The target is a DUF4440 domain-containing protein from Acidobacteriaceae.

Target sequence: MHVKKHSLKEQVEALEEQWRVAQLAGDTGTMGKMLSDDYVGISMTGEVDTKAQQLRRVTDRRMVLTKIELSDMKVKLVGAVAIVTSQAQVEGTNDGISVQGTYRYTRIYRHLPTGQWRITSFEATREHHHRHDGQTADSQVPPVAPGEPQPATESK

Starting nanobody (both chains are numbered sequentially): QVQLVESGGGLVQAGGSLRLSCAASGLTLSEGGSGWFRQAPGKEREFVAAIFPFDLTAYADSVKGRFTISRDNSKNTQYLQMNSLKPEDTAVYYCAARPYRSGSGYGTFSYWGQGTQVTVSS

Predicted complex (target, then binder):
């Protein structure tokens, strides 16, 4: 008998990566298989979406994400539910408006009796941090590794 | 040292099929994500397909239904079966992989092969 609980968090981490890649690729077939039929989520711009509305947003090119970089991912198992939180660096547009920024993601997965998982909800909250006052994430930070080109600090 | 070695590229007529292989050493493909990207001359590299732990997959819309990614864990090798090939599929195909990073989530693909040319003639 394999240890199902050890792999449950790993399964959900892999599913979160599958979703990230599918969303960047516009892979609505994969997204549709991953979403629960009773999914309800909140878009990055505050709209409440059903499964069909979420998929339509991608199909209609209303939301086009060009970068999603996840970090600080945590998975908490609560009965048949996995709560996944992560930090996301996002680039893209929603209805023509930039959604670029740093977000805190929450995605909720339900573990089915069949052993499969389905996404039941999602929301993202835009983070506030010191870089809001004029320096963005794409500003060159002083070198963190020797030997990297660093044009802004090369004068020394 | 991680190595990813592609094979199976070549010249094929439109409508034909090819199977690409990518043998990995220095990492275990089943523990992280792996996949294929392609780059045509003068274009940016684009995502084609990925396979993750537990055989989860994702595909670019342009190849959905025609391409199938798979993995043979006993050989530490991933495959891309390409059917119904079109001239637009002509590109250098790159195998890519990312290691699993517990507690931090997945990063970008960190390891890349040298590429294998696929040419689809009309």
């Amino acid at each position: 008998m394999h240890v199902k609980k050890h792999s449950l968090k790993e399964q959900v981490e892999a599913l979160e990566e599958q979703w990230r890649v599918a969303q960047l690729a516009g892979d609505t077939g994969t997204m549709g298989k991953m979403l629960s039929d009773d999914y309800v989520g909140i878009s990055m711009t505050g709209e409440v979406d059903t499964k069909a509305q979420q998929l339509r947003r991608v199909t209609d090119r209303r939301m086009v994400l060009t970068k999603i970089e996840l970090s600080d991912m945590k998975v908490k198992l609560v009965g048949a539910v996995a709560i996944v939180t992560s930090q996301a660096q996002v680039e893209g547009t929603n209805d023509g408006i930039s959604v670029q920024g740093t977000y805190r993601y929450t995605r909720i997965y339900r573990h089915l009796p069949t052993g499969q998982w389905r996404i039941t909800s999602f929301e993202a909250t835009r983070e506030h941090h010191h870089r809001h006052d004029g320096q963005t994430a794409d500003s060159q930070v002083p070198p963190v590794a020797p030997g990297e080109p660093q044009p802004a600090t090369e004068s020394k | 040292q991680v190595q990813l070695v592609e094979s199976g590229g070549g010249l094929v007529q439109a409508g034909g099929s090819l199977r690409l292989s990518c043998a990995a050493s220095g990492l275990t493909l089943s523990e992280g994500g792996s996949g294929w990207f392609r780059q045509a001359p003068g274009k940016e590299r684009e995502f084609v397909a990925a396979i993750f732990p537990f055989d989860l997959t994702a595909y670019a819309d342009s190849v959905k239904g025609r391409f199938t990614i798979s993995r043979d864990n006993s050989k530490n090798t991933q495959y891309l079966q390409m059917n119904s090939l079109k001239p637009e599929d002509t590109a250098v195909y790159y195998c890519a992989a990312r290691p699993y990073r517990s507690g931090s989530g997945y990063g970008t693909f960190s390891y890349w092969g040298q590429g294998t040319q696929v040419t689809v003639s009309s």

All structures and outcomes here are computed predictions, and none has been measured.

## Step 1: Tyr59

The change p.Tyr59Pro alters a CDR2 residue whose backbone hydrogen-bonds to target Asp27. It comes out far behind the starting design, the first reference, and the prediction yields no reliable binding mode. Proline lacks an amide hydrogen and restricts the backbone, either of which could disrupt that bond.

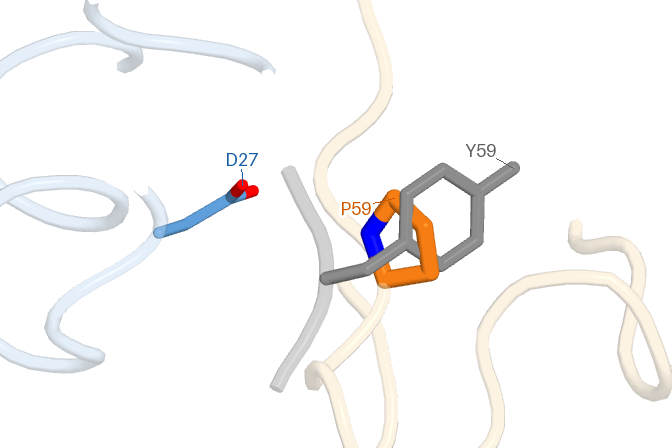
p.Tyr59Pro beside target Asp27, with the old side chain in gray, the new one in orange and target residues in blue. The close-ups each come from a single predicted structure, whose polar contacts are dashed; some don't hold up in repeat predictions, and the text doesn't count them.

## Step 2: Thr108

In CDR3, p.Thr108Pro replaces a threonine that only grazes target Glu69. The modelled interaction gets stronger, and this design becomes the reference. The nanobody repositions, yet the proline makes no consistent contact, so any benefit may come from stiffening the loop.

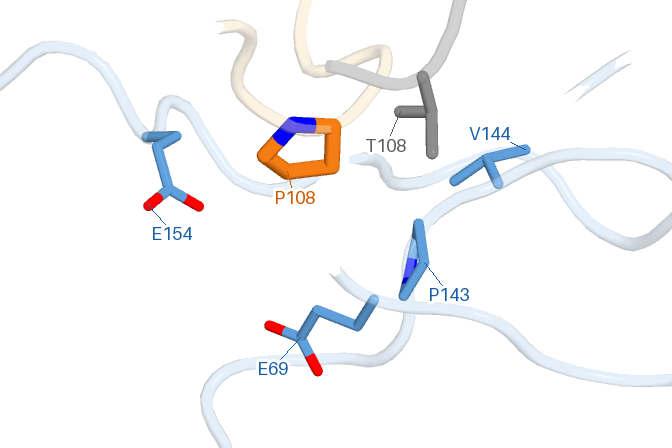
p.Thr108Pro with target Glu69, Pro143, Val144 and Glu154.

## Step 3: Phe52 and Phe109

Two changes come together in p.Phe52Arg/p.Phe109Tyr. Phe52 of CDR2 lies against target Glu17, Gln18 and Val21, while Phe109 of CDR3 has no regular partner. The pair is computed to be highly unfavorable, leaving the placement uncertain. Exchanging a well-packed ring for a flexible, charged chain is a plausible cause, but the two effects cannot be separated.

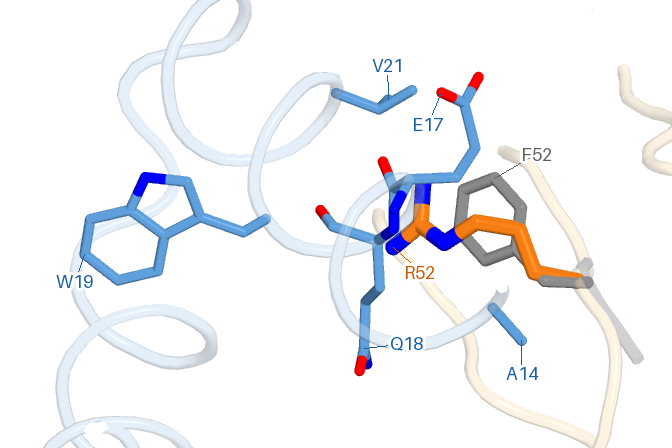
p.Phe52Arg, overlaid on the earlier pose, with target Ala14, Glu17, Gln18, Trp19 and Val21.

## Step 4: Gly105

The change p.Gly105Thr adds a side chain at a CDR3 position with no lasting target contact. It comes out ahead in the prediction and is carried forward.

In a shifted pose, Thr105 rests against target Leu70, Ser71 and Met73. Binder Arg101 gains a salt bridge to target Glu13, while binder Ser104 contacts that glutamate and hydrogen-bonds to the backbone of target Met73. These gains appear to outweigh the loss of binder Pro53's packing on target Ala14 and binder Tyr100's hydrogen bond to Glu13.

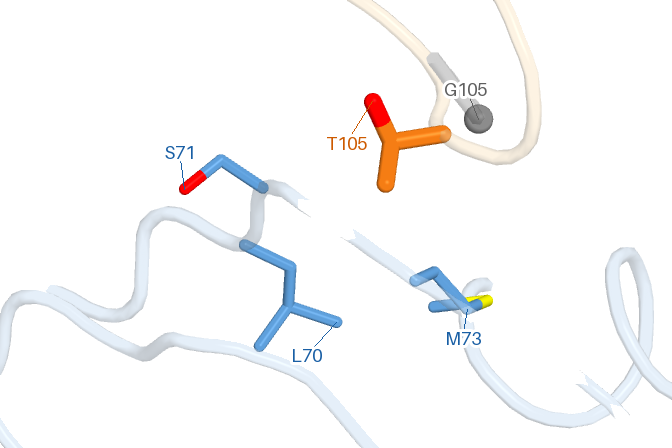
p.Gly105Thr with target Leu70, Ser71 and Met73.

## Step 5: Leu56

Leu56 of CDR2 nestles against Ala14, Leu15 and Gln18 on a target helix, and p.Leu56Val shortens it. The modelled interaction gets much weaker, and no dependable pose emerges. Valine is also hydrophobic, but probably lacks the reach to cover this patch.

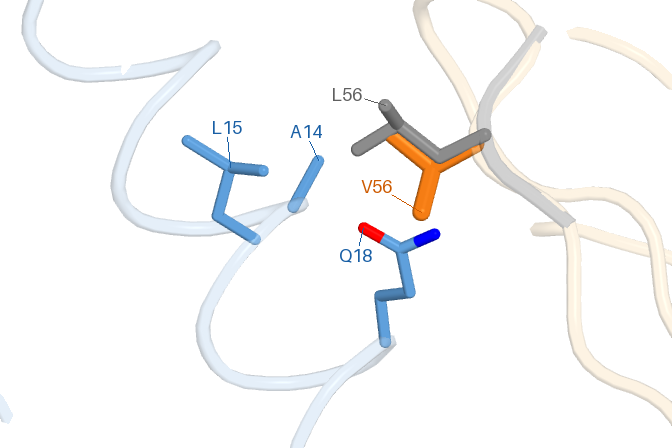
p.Leu56Val, overlaid on the earlier pose, with target Ala14, Leu15 and Gln18.

## Step 6: Ala58

With p.Ala58Asn, a polar amide replaces a CDR2 methyl group that sits against target Ala22. The variant falls far behind in the prediction and cannot be placed with confidence. This close, nonpolar contact may be a poor home for a larger polar group.

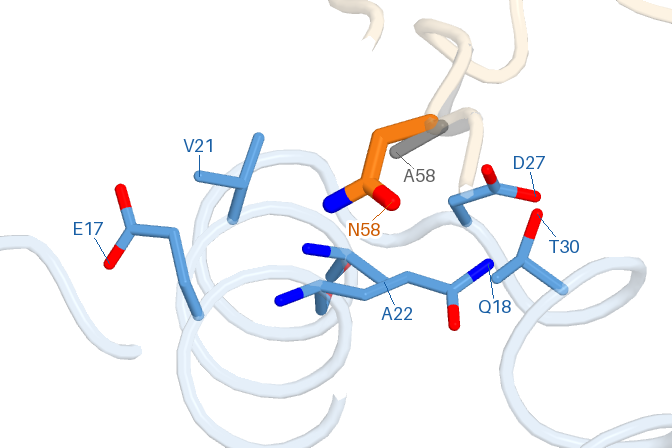
p.Ala58Asn, overlaid on the earlier pose, with target Gln18, Val21, Ala22, Asp27 and their neighbors.

## Step 7: Pro53

The change p.Pro53Arg affects a CDR2 proline that now just brushes target Ala14. It is computed to be strongly unfavorable.

Arg53 forms a salt bridge with target Glu10 and a hydrogen bond to target His6, but the pose moves. Binder Arg101 and Ser104 lose their contacts with target Glu13, and Ser104 its bond to target Met73. New backbone bonds from binder Tyr106 and Gly107 apparently do not compensate, suggesting that the cost lies in rearranging this reference's CDR3 contacts.

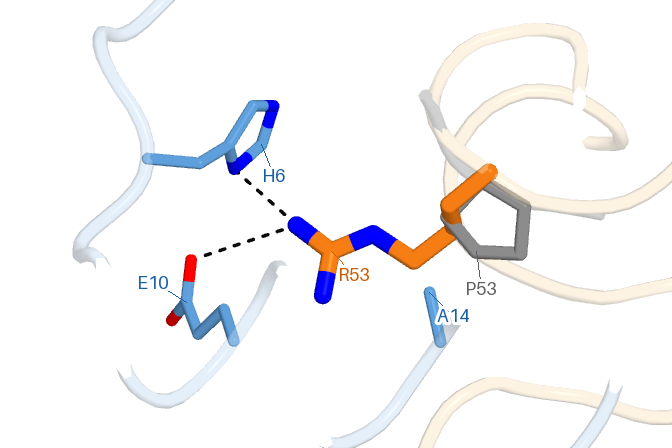
p.Pro53Arg with target His6, Glu10 and Ala14.

## Step 8: Tyr106

In CDR3, p.Tyr106Phe removes the hydroxyl from a ring that leans on target Ala14 and Glu17. The modelled interaction weakens sharply.

In the altered pose, Phe106 touches target Glu13, Glu17 and Met73 and makes a backbone hydrogen bond with target Leu70. Binder Ser104 and Thr105 lose some packing, and binder Asp61 approaches the like-charged target Asp27. The hydroxyl may suit these polar surroundings, though it has no identified hydrogen bond that would explain the loss.

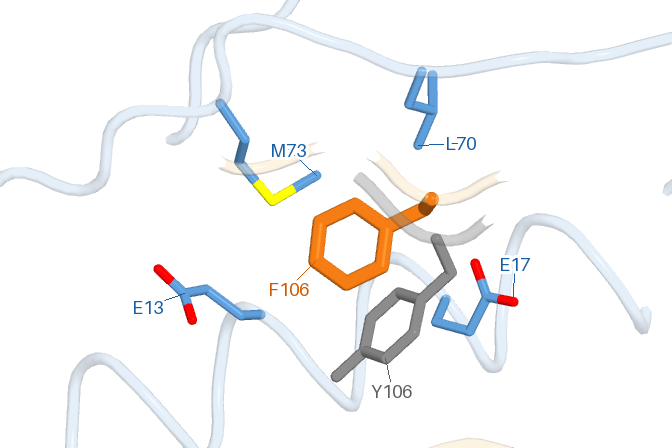
p.Tyr106Phe, with the old binder overlaid on the new pose, near target Glu13, Glu17, Leu70 and Met73.

## Step 9: Phe52

The change p.Phe52Tyr adds a hydroxyl to the ring covering target Glu17, Gln18 and Val21. This design comes out well behind, with no trustworthy model of the complex. Together with step 3, the result suggests a snug site with little tolerance for a polar tip.

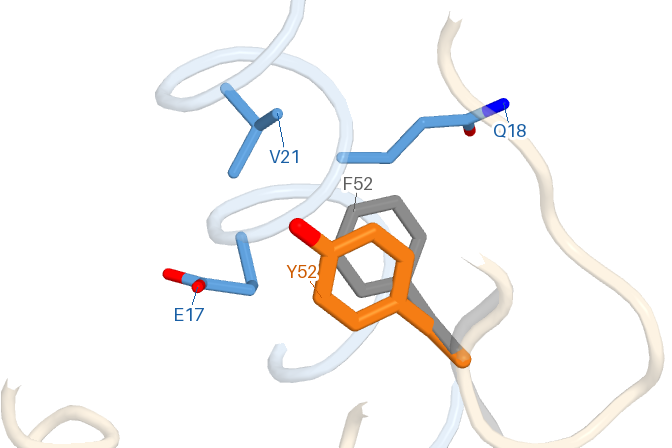
p.Phe52Tyr, overlaid on the earlier pose, with target Glu17, Gln18 and Val21.

## Step 10: Ala58 and Ser104

The pair p.Ala58Asn/p.Ser104Gly alters both CDR2 and CDR3. Ala58 touches target Ala22, while Ser104 packs against and hydrogen-bonds to target Glu13 and Met73, the latter through its backbone. The combination is computed to be very unfavorable.

Asn58 hydrogen-bonds to target Gln18 and touches target Thr30, but leaves Ala22. Gly104 keeps only faint contact, and binder Asp61 nears target Asp27. Since Asn58 alone is enough for a large loss in step 6, the glycine need not be responsible.

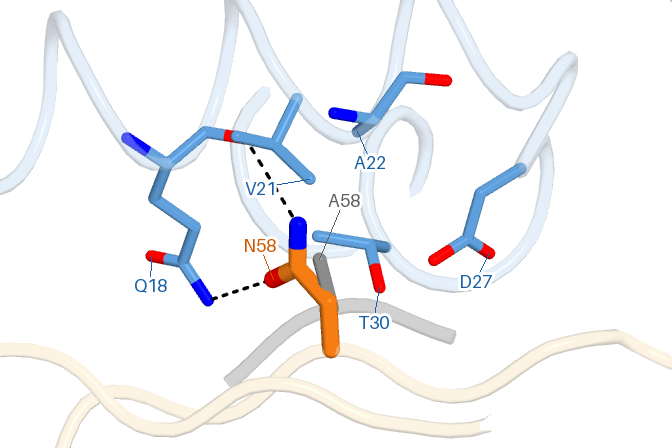
p.Ala58Asn with target Gln18, Val21, Ala22, Asp27 and Thr30.

## Step 11: Ser104 and Ser110

In p.Ser104Gly/p.Ser110Pro, Ser104 again gives up the side chain that engages target Glu13 and Met73, while Ser110, also in CDR3, has no persistent contact to lose. The pair comes out ahead in the prediction and becomes the reference.

Gly104 only skims target Leu70 and Ser71, and Pro110 finds no stable partner. The pose shifts, however, bringing the binder's framework against the target's proline-rich tail: Phe37 meets Gly147 and Glu148, and Phe47 meets Pro149. Binder Arg101 loses its salt bridge, and binder Arg98 and Thr105 lose some packing. A reshaped CDR3 may permit this trade, but neither change can be credited alone.

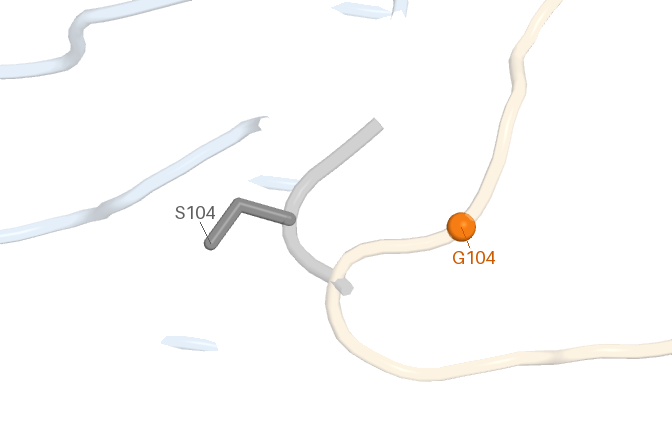
p.Ser104Gly, with the old binder overlaid on the new pose and no target residue near enough to draw.

## Step 12: Ala58

The change p.Ala58Gly removes the methyl group facing target Ala22. The modelled interaction becomes far weaker. Gly58 makes only glancing contact with target Val21, the nanobody moves, and binder Phe37 and Phe47 leave the target's tail. With asparagine also disfavored, alanine seems to offer the size and nonpolar character this site needs.

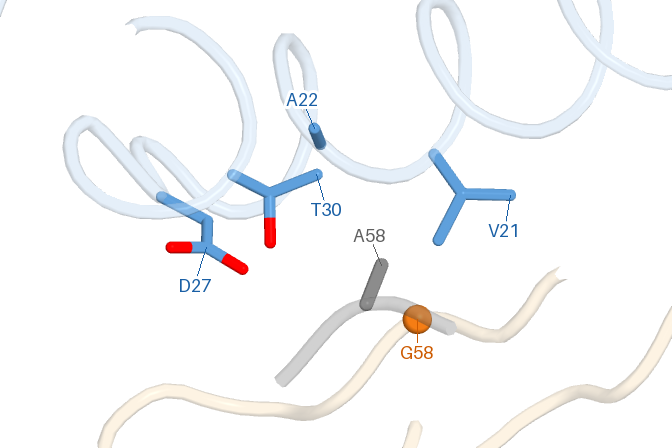
p.Ala58Gly with target Val21, Ala22, Asp27 and Thr30.

## Step 13: Tyr100

In the current reference, Tyr100 of CDR3 hydrogen-bonds to target Glu13, and p.Tyr100Val replaces it. The prediction is essentially unchanged, so the reference stays. Val100 has no sustained contact, and binder Phe37, Phe47 and Phe54 lose some peripheral packing. The hydrogen bond seems dispensable, perhaps because water can readily take its place.

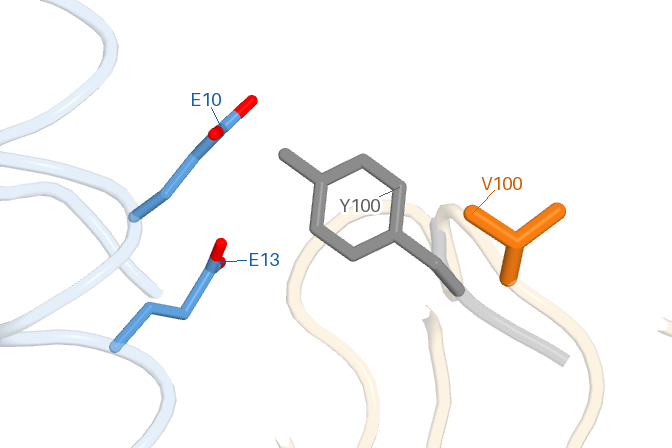
p.Tyr100Val with target Glu10 and Glu13.

## Step 14: Leu56

The change p.Leu56Ala trims the side chain spanning target Ala14, Leu15 and Gln18. It is computed to be markedly unfavorable. Ala56 reaches only Gln18, binder Phe54 loses target Glu10, and binder Thr57 trades its backbone bond to Gln18 for one to target Thr30. As with valine, a shorter side chain probably leaves the helix poorly covered.

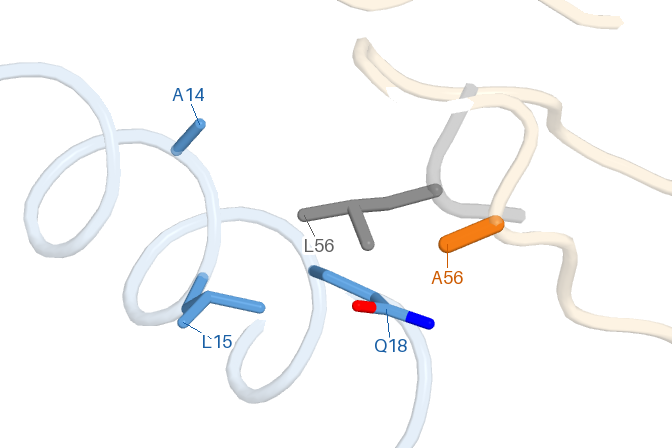
p.Leu56Ala with target Ala14, Leu15 and Gln18.

## Step 15: Pro53

Here p.Pro53Arg is made in the newer reference, where the proline rests on target Ala14. The variant comes out about level in the prediction and is not kept.

Arg53 again forms a salt bridge with target Glu10, while binder Phe37, Phe47 and Phe54 shed some outlying contacts. Unlike in step 7, the pose holds, and the Arg101 and Ser104 contacts lost there are already absent. The cost of this change therefore seems to depend on the rest of the binder.

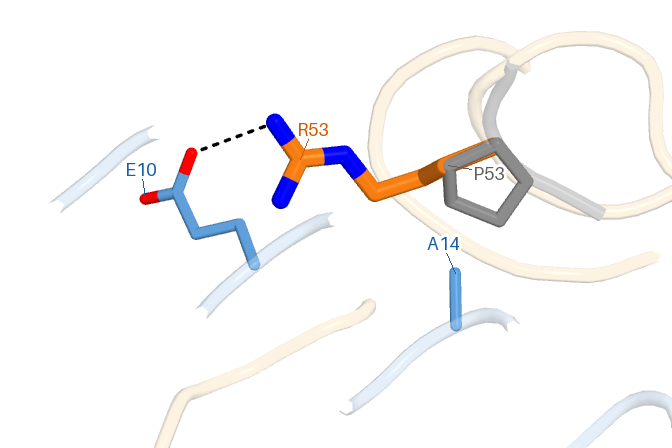
p.Pro53Arg with target Glu10 and Ala14.

## Step 16: Gly107

The backbone of Gly107 in CDR3 hydrogen-bonds to target Arg20, and p.Gly107Glu adds an acidic side chain there. The modelled interaction gets substantially weaker. Glu107 holds no steady contact, the pose moves, and binder Phe37 and Phe47 part from the target's tail. The loop may need glycine's small size or conformational freedom, and nearby target Glu69 could repel the new charge.

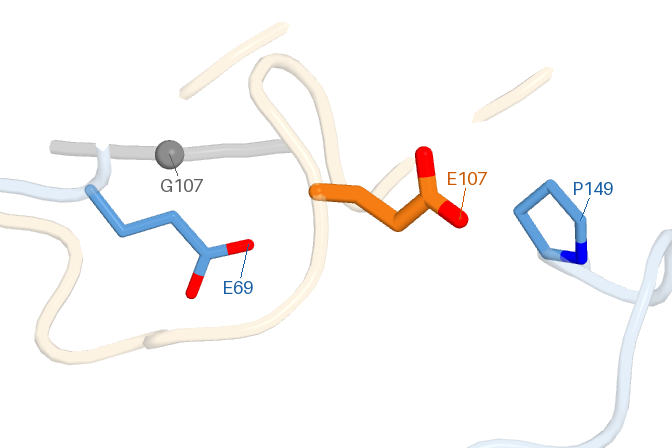
p.Gly107Glu, with the old binder overlaid on the new pose, near target Glu69 and Pro149.

## What the target favors

The best design is that of step 11, carrying p.Ser104Gly/p.Gly105Thr/p.Thr108Pro/p.Ser110Pro. It comes out far ahead of the starting nanobody in the prediction, with a confidently modelled interface.

Final sequence: QVQLVESGGGLVQAGGSLRLSCAASGLTLSEGGSGWFRQAPGKEREFVAAIFPFDLTAYADSVKGRFTISRDNSKNTQYLQMNSLKPEDTAVYYCAARPYRSGGTYGPFPYWGQGTQVTVSS

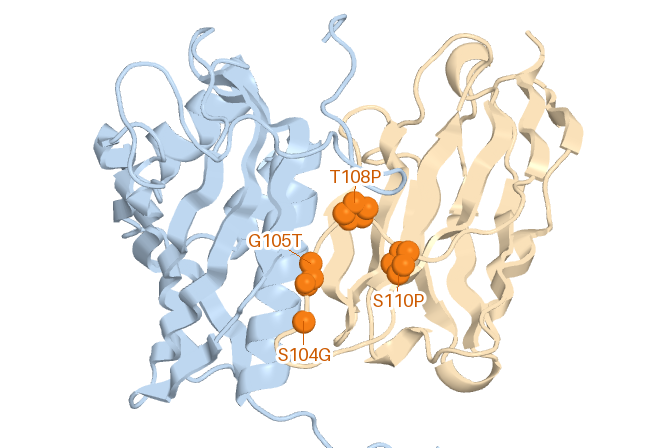
The final complex, with the target in pale blue, the binder in pale orange and side chains that differ from the start as orange spheres.

The predictions favor close, nonpolar packing of CDR2 on the target helix from Glu10 to Ala25. The binder needs a plain aromatic ring at Phe52, leucine's reach at Leu56 and a single methyl at Ala58, with Phe47 and Phe54 flanking this core. Polar contacts surround it: binder Thr57 and Tyr59 make backbone hydrogen bonds to target Gln18 and Asp27, and binder Lys64 and Arg98 form salt bridges with target Asp27 and Glu17, respectively.

In CDR3, the predictions favor tyrosine at 106, against target Glu17 and Met73, and glycine at 107, bonded to target Arg20. All the retained changes lie in this loop and may work largely through its shape. In the final model, binder Pro108 and framework residues Phe37, Phe47 and Trp112 meet the target's tail, although some tail contacts can go at little computed cost. Binder Tyr100 tolerates valine, and position 53 accepts arginine only in the later design.

The predictions argue against adding a polar group at binder position 52 or 58, shrinking 56 or 58, and placing proline at 59, phenylalanine at 106 or glutamate at 107. They give no reward for a new salt bridge or hydrogen bond that comes at the expense of the surrounding fit.